# Notebook: an antibody Fv against a dinitrogenase iron-molybdenum cofactor protein

## The surface and the starting binder

The binder covers a charged, ridged face of the target, the dinitrogenase iron-molybdenum cofactor protein from the Terrabacteria group. One edge is built from strand residues R2, D26 and V33 to A39. A loop, N40 to P45, leads from there into a helix that presents L47, R50, L51, E54 and E55. Acidic side chains dominate, with R2, R35 and R50 as basic spots and a few greasy patches between them.

Target sequence: MRYAIAANGSDVAPHFGRCERYVIVDIANGAEVAREELANPGHEPGLLPRLLNEEGVAYVVAGGAGPRAVNLLAEMNMGIFVGISGSIDEAIERIIKGELEPGESTCEH

The binder is an antibody Fv. HC and LC residues are numbered sequentially along each chain as shown, not by an antibody scheme.

Starting binder, HC and LC: VH: EVKLQESGGGLVQPGGSLKLSCATSGFDFSSYAMYWVRQTPEKRLEWVAYIRADGSGAYYPDTVKGRFTISRDNAKNTLYLQMSRLKSEDTAMYYCARRNEHLALDYWGQGTTVTVSS VL: DIVLTQSPSSLSASLGDTITITCHASQNIYYMLSWYQQKPGNIPKLLIYKASDLHTGVPSRFSGSGSGTGFTLTISSLQPEDIATYYCQQYLSKPRTFGGGTKLEIK

In the starting model, HC CDR2 lies over R2, D26, A34 and E36 and reaches the acidic helix end, while HC CDR3 runs along E36 to A39. LC CDR1 covers the loop and L47, and LC CDR3 meets R50 and E54. All structures and effects here are computed, not measured: each effect comes from comparing how a structure prediction model rates the interfaces. Each mutant is compared with the working design, meaning the best version so far.

## HC S31->A with LC L92->H

Carrying HC S31->A and LC L92->H, the binder is predicted to bind far worse than the working design, which stays as it is. HC S31, in CDR1, only grazes target R35 and E36. LC L92, in CDR3, lies against target R50. With both mutations the model no longer settles on a dependable placement, so the new contacts can't be read. Swapping a greasy leucine for a polar histidine may hurt here, but the pair leaves the blame unassigned.

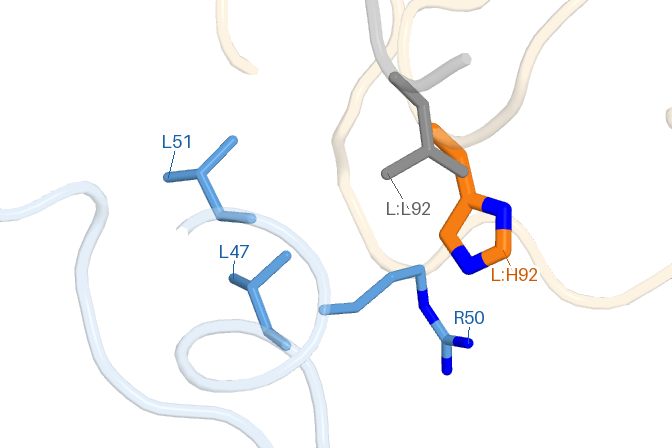
Close-up of LC L92->H, with the old side chain in gray, the new one in orange, and target residues L47, R50 and L51 in blue. Only one of the repeated predictions is pictured each time, with dashes for its possible hydrogen bonds; the description keeps to bonds found in a majority of the models.

## HC Y50->K

Here's my read on HC Y50->K: probably a loss in affinity, going by the prediction, so the working design is kept. Y50 sits in CDR2, lightly touching target E54 and E55. The lysine forms a salt bridge with E55, which looks attractive on an acidic patch. But its neighbors pay: HC R52 loses its hydrogen bond to the E54 backbone and its packing against E55, and HC D54 loses its salt bridge with R2. One new charge pair probably doesn't make up for those losses.

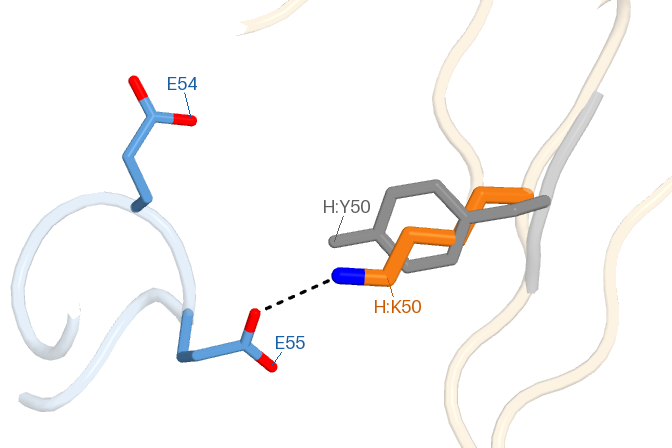
Close-up of HC Y50->K beside target residues E54 and E55.

## HC R52->Y

Should HC R52->Y be made, recognition of the target is predicted to continue essentially unaltered, and the mutation is not carried forward. R52, in CDR2, forms a salt bridge with target E55 and hydrogen bonds to the backbone of E54 and E55, yet it also sits close to the like-charged R2. Tyrosine gives up the salt bridge but still packs on R2 and E55 and hydrogen bonds to the backbone of E55 and G56. The broad tyrosine ring may replace enough contact to offset the lost charge pair.

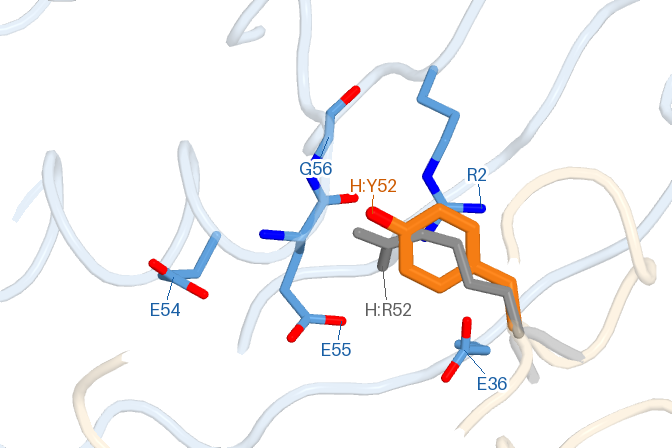
Close-up of HC R52->Y with target residues R2, E36, E54, E55 and G56.

## HC R52->N with HC E101->S

HC R52->N and HC E101->S in the binder are expected to raise affinity for the target, and together they become the new working design. In CDR2, N52 keeps only packing on target R2, giving up the arginine's bonds to E54 and E55. In CDR3, S101 keeps the backbone pairing with A39 that E101 had and now also packs on E37. Nearby, HC D54 loses its salt bridge with R2 but gains packing on V33. Less like charge, at R2 and beside E37, may help, though the pair doesn't show which mutation matters.

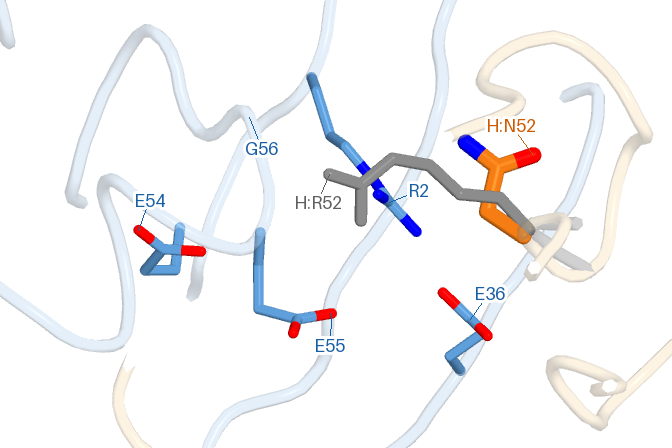
Close-up of HC R52->N with target residues R2, E36, E54, E55 and G56.

## HC S31->T with LC R96->K

Now, when it comes to HC S31->T and LC R96->K, predicted binding to the target stays about where it was, and the working design is unchanged. T31 in CDR1 grazes target R35 and E36 just as serine did. In LC CDR3, R96 forms a salt bridge with E54, while K96 makes only slight contact there. LC Y31 also loses a hydrogen bond to the G42 backbone. The prediction seems to tolerate these losses, perhaps because LC K94 still holds E54.

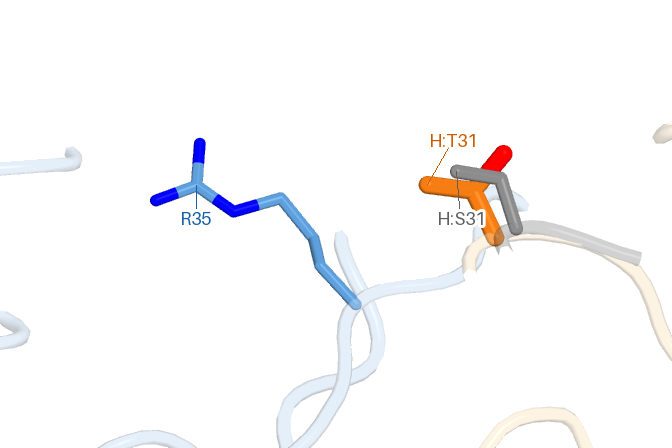
Close-up of HC S31->T near target residue R35.

## HC D54->K with HC S101->E

Carrying HC D54->K and HC S101->E, the binder is predicted to bind far worse than the working design, which stays in place. D54, in CDR2, packs on target D26, V33 and A34, with its negative charge close to that of D26. Lysine removes the clash and keeps the packing, but no salt bridge to D26 appears. In CDR3, E101 keeps the A39 backbone pairing and loses packing on E37. The LC bonds to E54 also thin out, with K94 losing its backbone hydrogen bond and R96 its salt bridge. The listed contacts don't fully explain so large a drop.

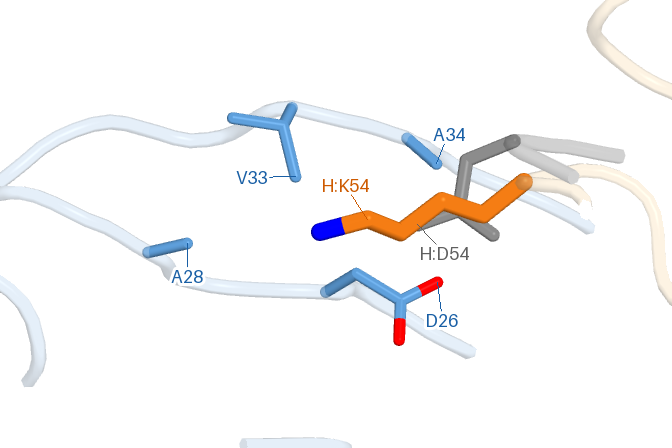
Close-up of HC D54->K with target residues D26, A28, V33 and A34.

## LC M32->I with LC K94->R

Here's my read on LC M32->I and LC K94->R: probably a gain in affinity, as the model predicts it, and both mutations enter the working design. I32, in CDR1, stays packed on target L47 and L51, one greasy side chain for another. R94, in CDR3, keeps the salt bridge and hydrogen bonds to E54 and adds packing against it. Two contacts vanish at the loop: the LC Y31 bond to the G42 backbone and LC K50 packing on P41. The fuller grip on E54 may contribute, but the two mutations are not separated.

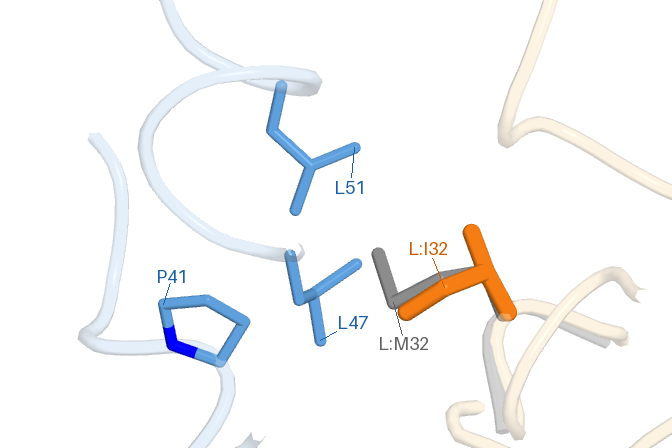
Close-up of LC M32->I with target residues P41, L47 and L51.

## HC D54->K with HC S101->D

Should HC D54->K and HC S101->D be made, recognition of the target is predicted to deteriorate badly, so the working design stands. K54 still packs on target V33 and A34 but leaves D26. D101 keeps the backbone pairing with A39 and loses packing on E37, where a second acid would be a poor neighbor. Again lysine at 54 arrives with an acid at 101, so neither can be singled out, and the modest contact changes look too small for the size of the loss.

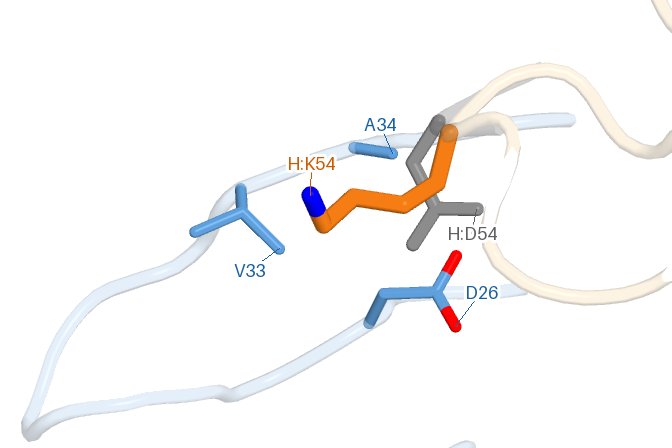
Close-up of HC D54->K with target residues D26, V33 and A34.

## HC D54->S

HC D54->S in the binder is expected to raise affinity for the target, and it joins the working design. This time the mutation stands alone. S54 trades a like-charge clash with target D26 for a hydrogen bond to it, and still packs on D26 and V33, though no longer on A34. HC Y50 also gains a hydrogen bond to E55. A small, uncharged, polar side chain seems to suit this spot. Losing the acid can't be the whole story, since the lysine mutants lose it too.

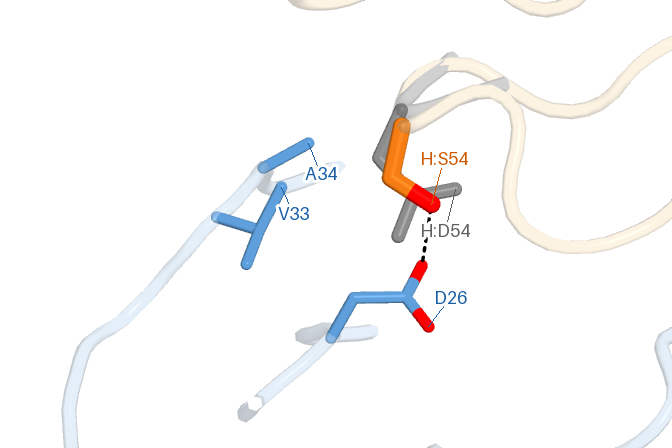
Close-up of HC D54->S with target residues D26, V33 and A34.

## HC R99->K

Now, when it comes to HC R99->K, predicted binding to the target stays about where it was, and arginine is retained. R99 sits in CDR3 between target E36 and E55 and forms salt bridges with both. Lysine does the same. The likely reading is that this acidic pair wants a long, positively charged side chain, and either one serves.

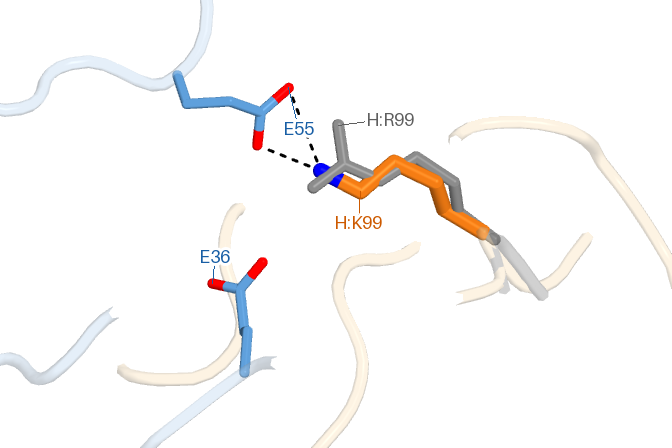
Close-up of HC R99->K between target residues E36 and E55.

## HC S30->G with LC Y30->F

Carrying HC S30->G and LC Y30->F, the binder is predicted to bind about like the working design, which is unchanged. HC position 30, in CDR1, lightly touches target A34 and R35 with either residue. LC position 30, also in CDR1, packs on E44 and L47 before and after. Phenylalanine keeps the aromatic ring and drops only the hydroxyl, so the ring probably does most of the work.

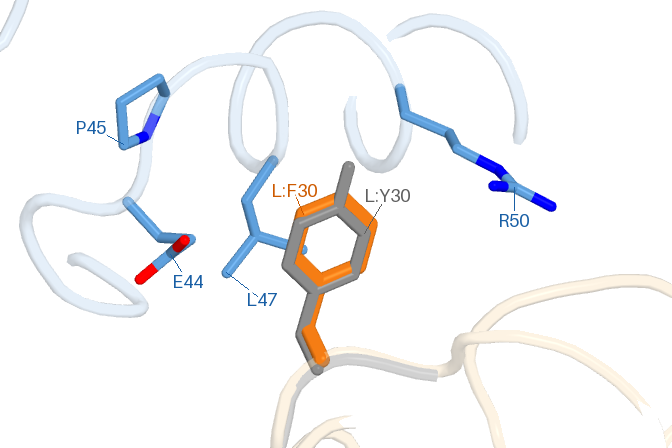
Close-up of LC Y30->F with target residues E44, P45, L47 and R50.

## HC S30->T with LC Y31->I

Here's my read on HC S30->T and LC Y31->I: probably no real difference, by the model's prediction, and neither is carried forward. T30 grazes target A34 and R35 as serine did. LC Y31, in CDR1, hydrogen bonds to the P41 backbone and packs on P41, E44 and L47; isoleucine keeps just a light touch on P41. HC Y50 also loses its bond to E55. Losing this much contact at so little predicted cost suggests that the tyrosine's grip on the loop is largely spare.

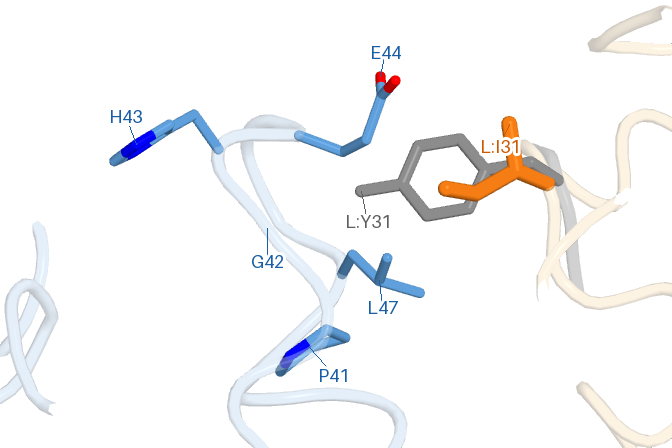
Close-up of LC Y31->I with target residues P41, G42, H43, E44 and L47.

## HC S101->H with LC L92->H

Should HC S101->H and LC L92->H be made, recognition of the target is predicted to deteriorate sharply, so the working design holds. S101 packs on target E37 and pairs through its backbone with A39; LC L92 packs on R50. As in the first mutant, the model finds no placement reliable enough to read. LC L92->H is common to both collapses, which makes it the leading suspect, though it has never been tried alone.

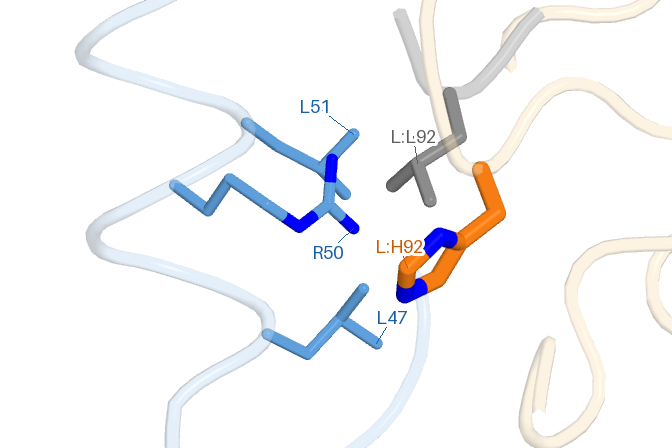
Close-up of LC L92->H with target residues L47, R50 and L51.

## HC S101->E

HC S101->E in the binder is expected to leave affinity for the target about intact, and serine stays in the working design. E101 keeps the A39 backbone pairing but loses packing on E37. HC Y50 gives up its bond to E55 and HC H102 its packing on A39, while LC Y30 gains a hydrogen bond to the P45 backbone and LC K50 packs on P41. These shifts may balance. Since glutamate alone costs little here, lysine at HC 54 looks the likelier culprit in the earlier pairing, although the background has changed since.

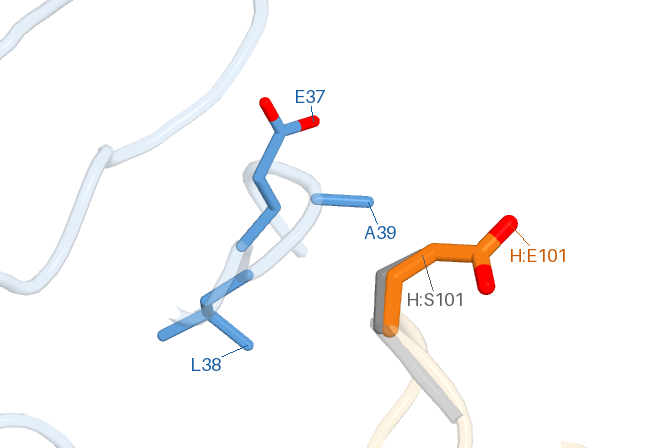
Close-up of HC S101->E with target residues E37, L38 and A39.

## HC N52->K with LC R94->Y

Now, when it comes to HC N52->K and LC R94->Y, predicted binding to the target stays roughly where it was, and the working design is kept. K52 packs on target R2 despite the like charge. Y94 keeps only its backbone hydrogen bond to E54, losing the side chain's salt bridge, while LC R96 moves its own salt bridge from E54 to E55. HC S56 loses a hydrogen bond to D26. The rearranged charge pairs may compensate, but with two mutations a gain could hide a loss.

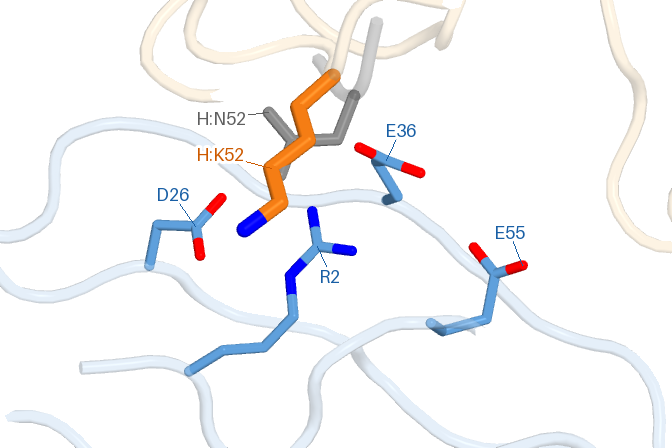
Close-up of HC N52->K with target residues R2, D26, E36 and E55.

## HC S54->L with LC Y31->R

Carrying HC S54->L and LC Y31->R, the binder is predicted to bind worse than the working design, which remains as it was. L54 packs on target D26, V33 and A34 but loses the hydrogen bond to D26, and HC S56 and HC Y50 lose theirs to D26 and E55. LC R31 makes no lasting contact with the target. Greasy leucine beside an acid is a plausible weakness; arginine's share is unknown.

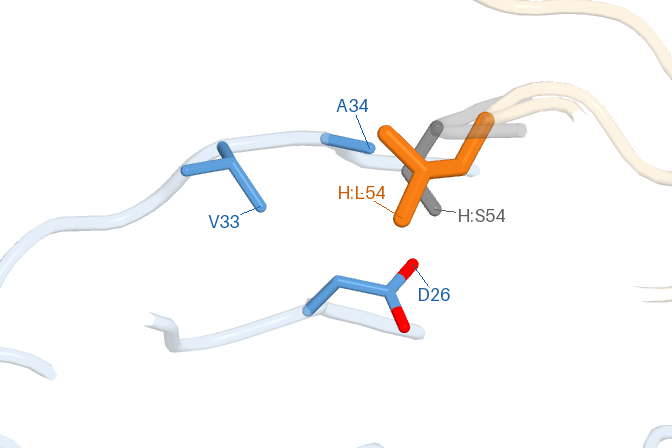
Close-up of HC S54->L with target residues D26, V33 and A34.

## The best design

The best design overall is the one that took on HC D54->S. It carries HC R52->N, D54->S and E101->S, with LC M32->I and K94->R, and is predicted to bind far better than the starting binder.

Final binder, HC and LC: VH: EVKLQESGGGLVQPGGSLKLSCATSGFDFSSYAMYWVRQTPEKRLEWVAYINASGSGAYYPDTVKGRFTISRDNAKNTLYLQMSRLKSEDTAMYYCARRNSHLALDYWGQGTTVTVSS VL: DIVLTQSPSSLSASLGDTITITCHASQNIYYILSWYQQKPGNIPKLLIYKASDLHTGVPSRFSGSGSGTGFTLTISSLQPEDIATYYCQQYLSRPRTFGGGTKLEIK

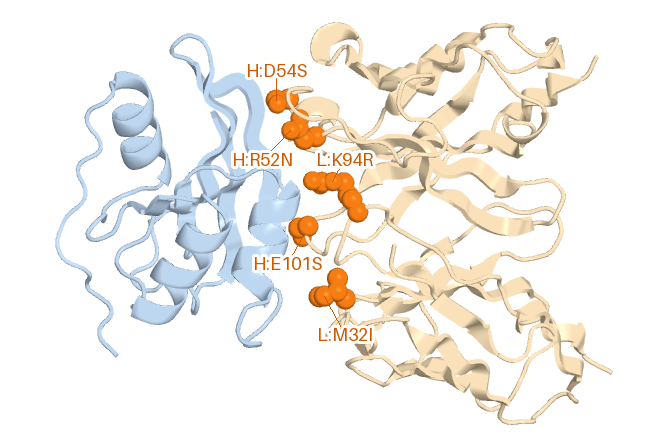
The whole final complex, with the target in pale blue, the binder in pale orange, and the side chains that differ from the start as orange spheres.

## What this target wants from a binder

The predictions favor matching the acidic patches with positive charge. HC 99 should be arginine or lysine, facing target E36 and E55. LC 94 and 96 serve E54 well as arginines, but each tolerates a weaker substitute in the pairings tried, so the charge there looks partly shared.

Near target D26, the clearest lesson is HC 54: a small polar serine is favored over aspartate. Lysine and leucine appear only in losing pairs and are best avoided. HC 50 is better as tyrosine than lysine, even with acids close by. HC 52 is forgiving, with asparagine, tyrosine and lysine all appearing without a predicted loss. At HC 101, serine is a sound choice beside E37; glutamate alone costs little, and histidine is untested by itself.

On the greasier side, the predictions favor leucine at LC 92 against R50, and histidine there is a serious risk. Isoleucine at LC 32 suits L47, an aromatic ring at LC 30 covers E44 and L47, and LC 31 can lose its tyrosine contacts without much predicted harm. HC 30 and 31 touch the target too lightly to offer much. Above all, a new contact is worth little if its neighbors lose theirs.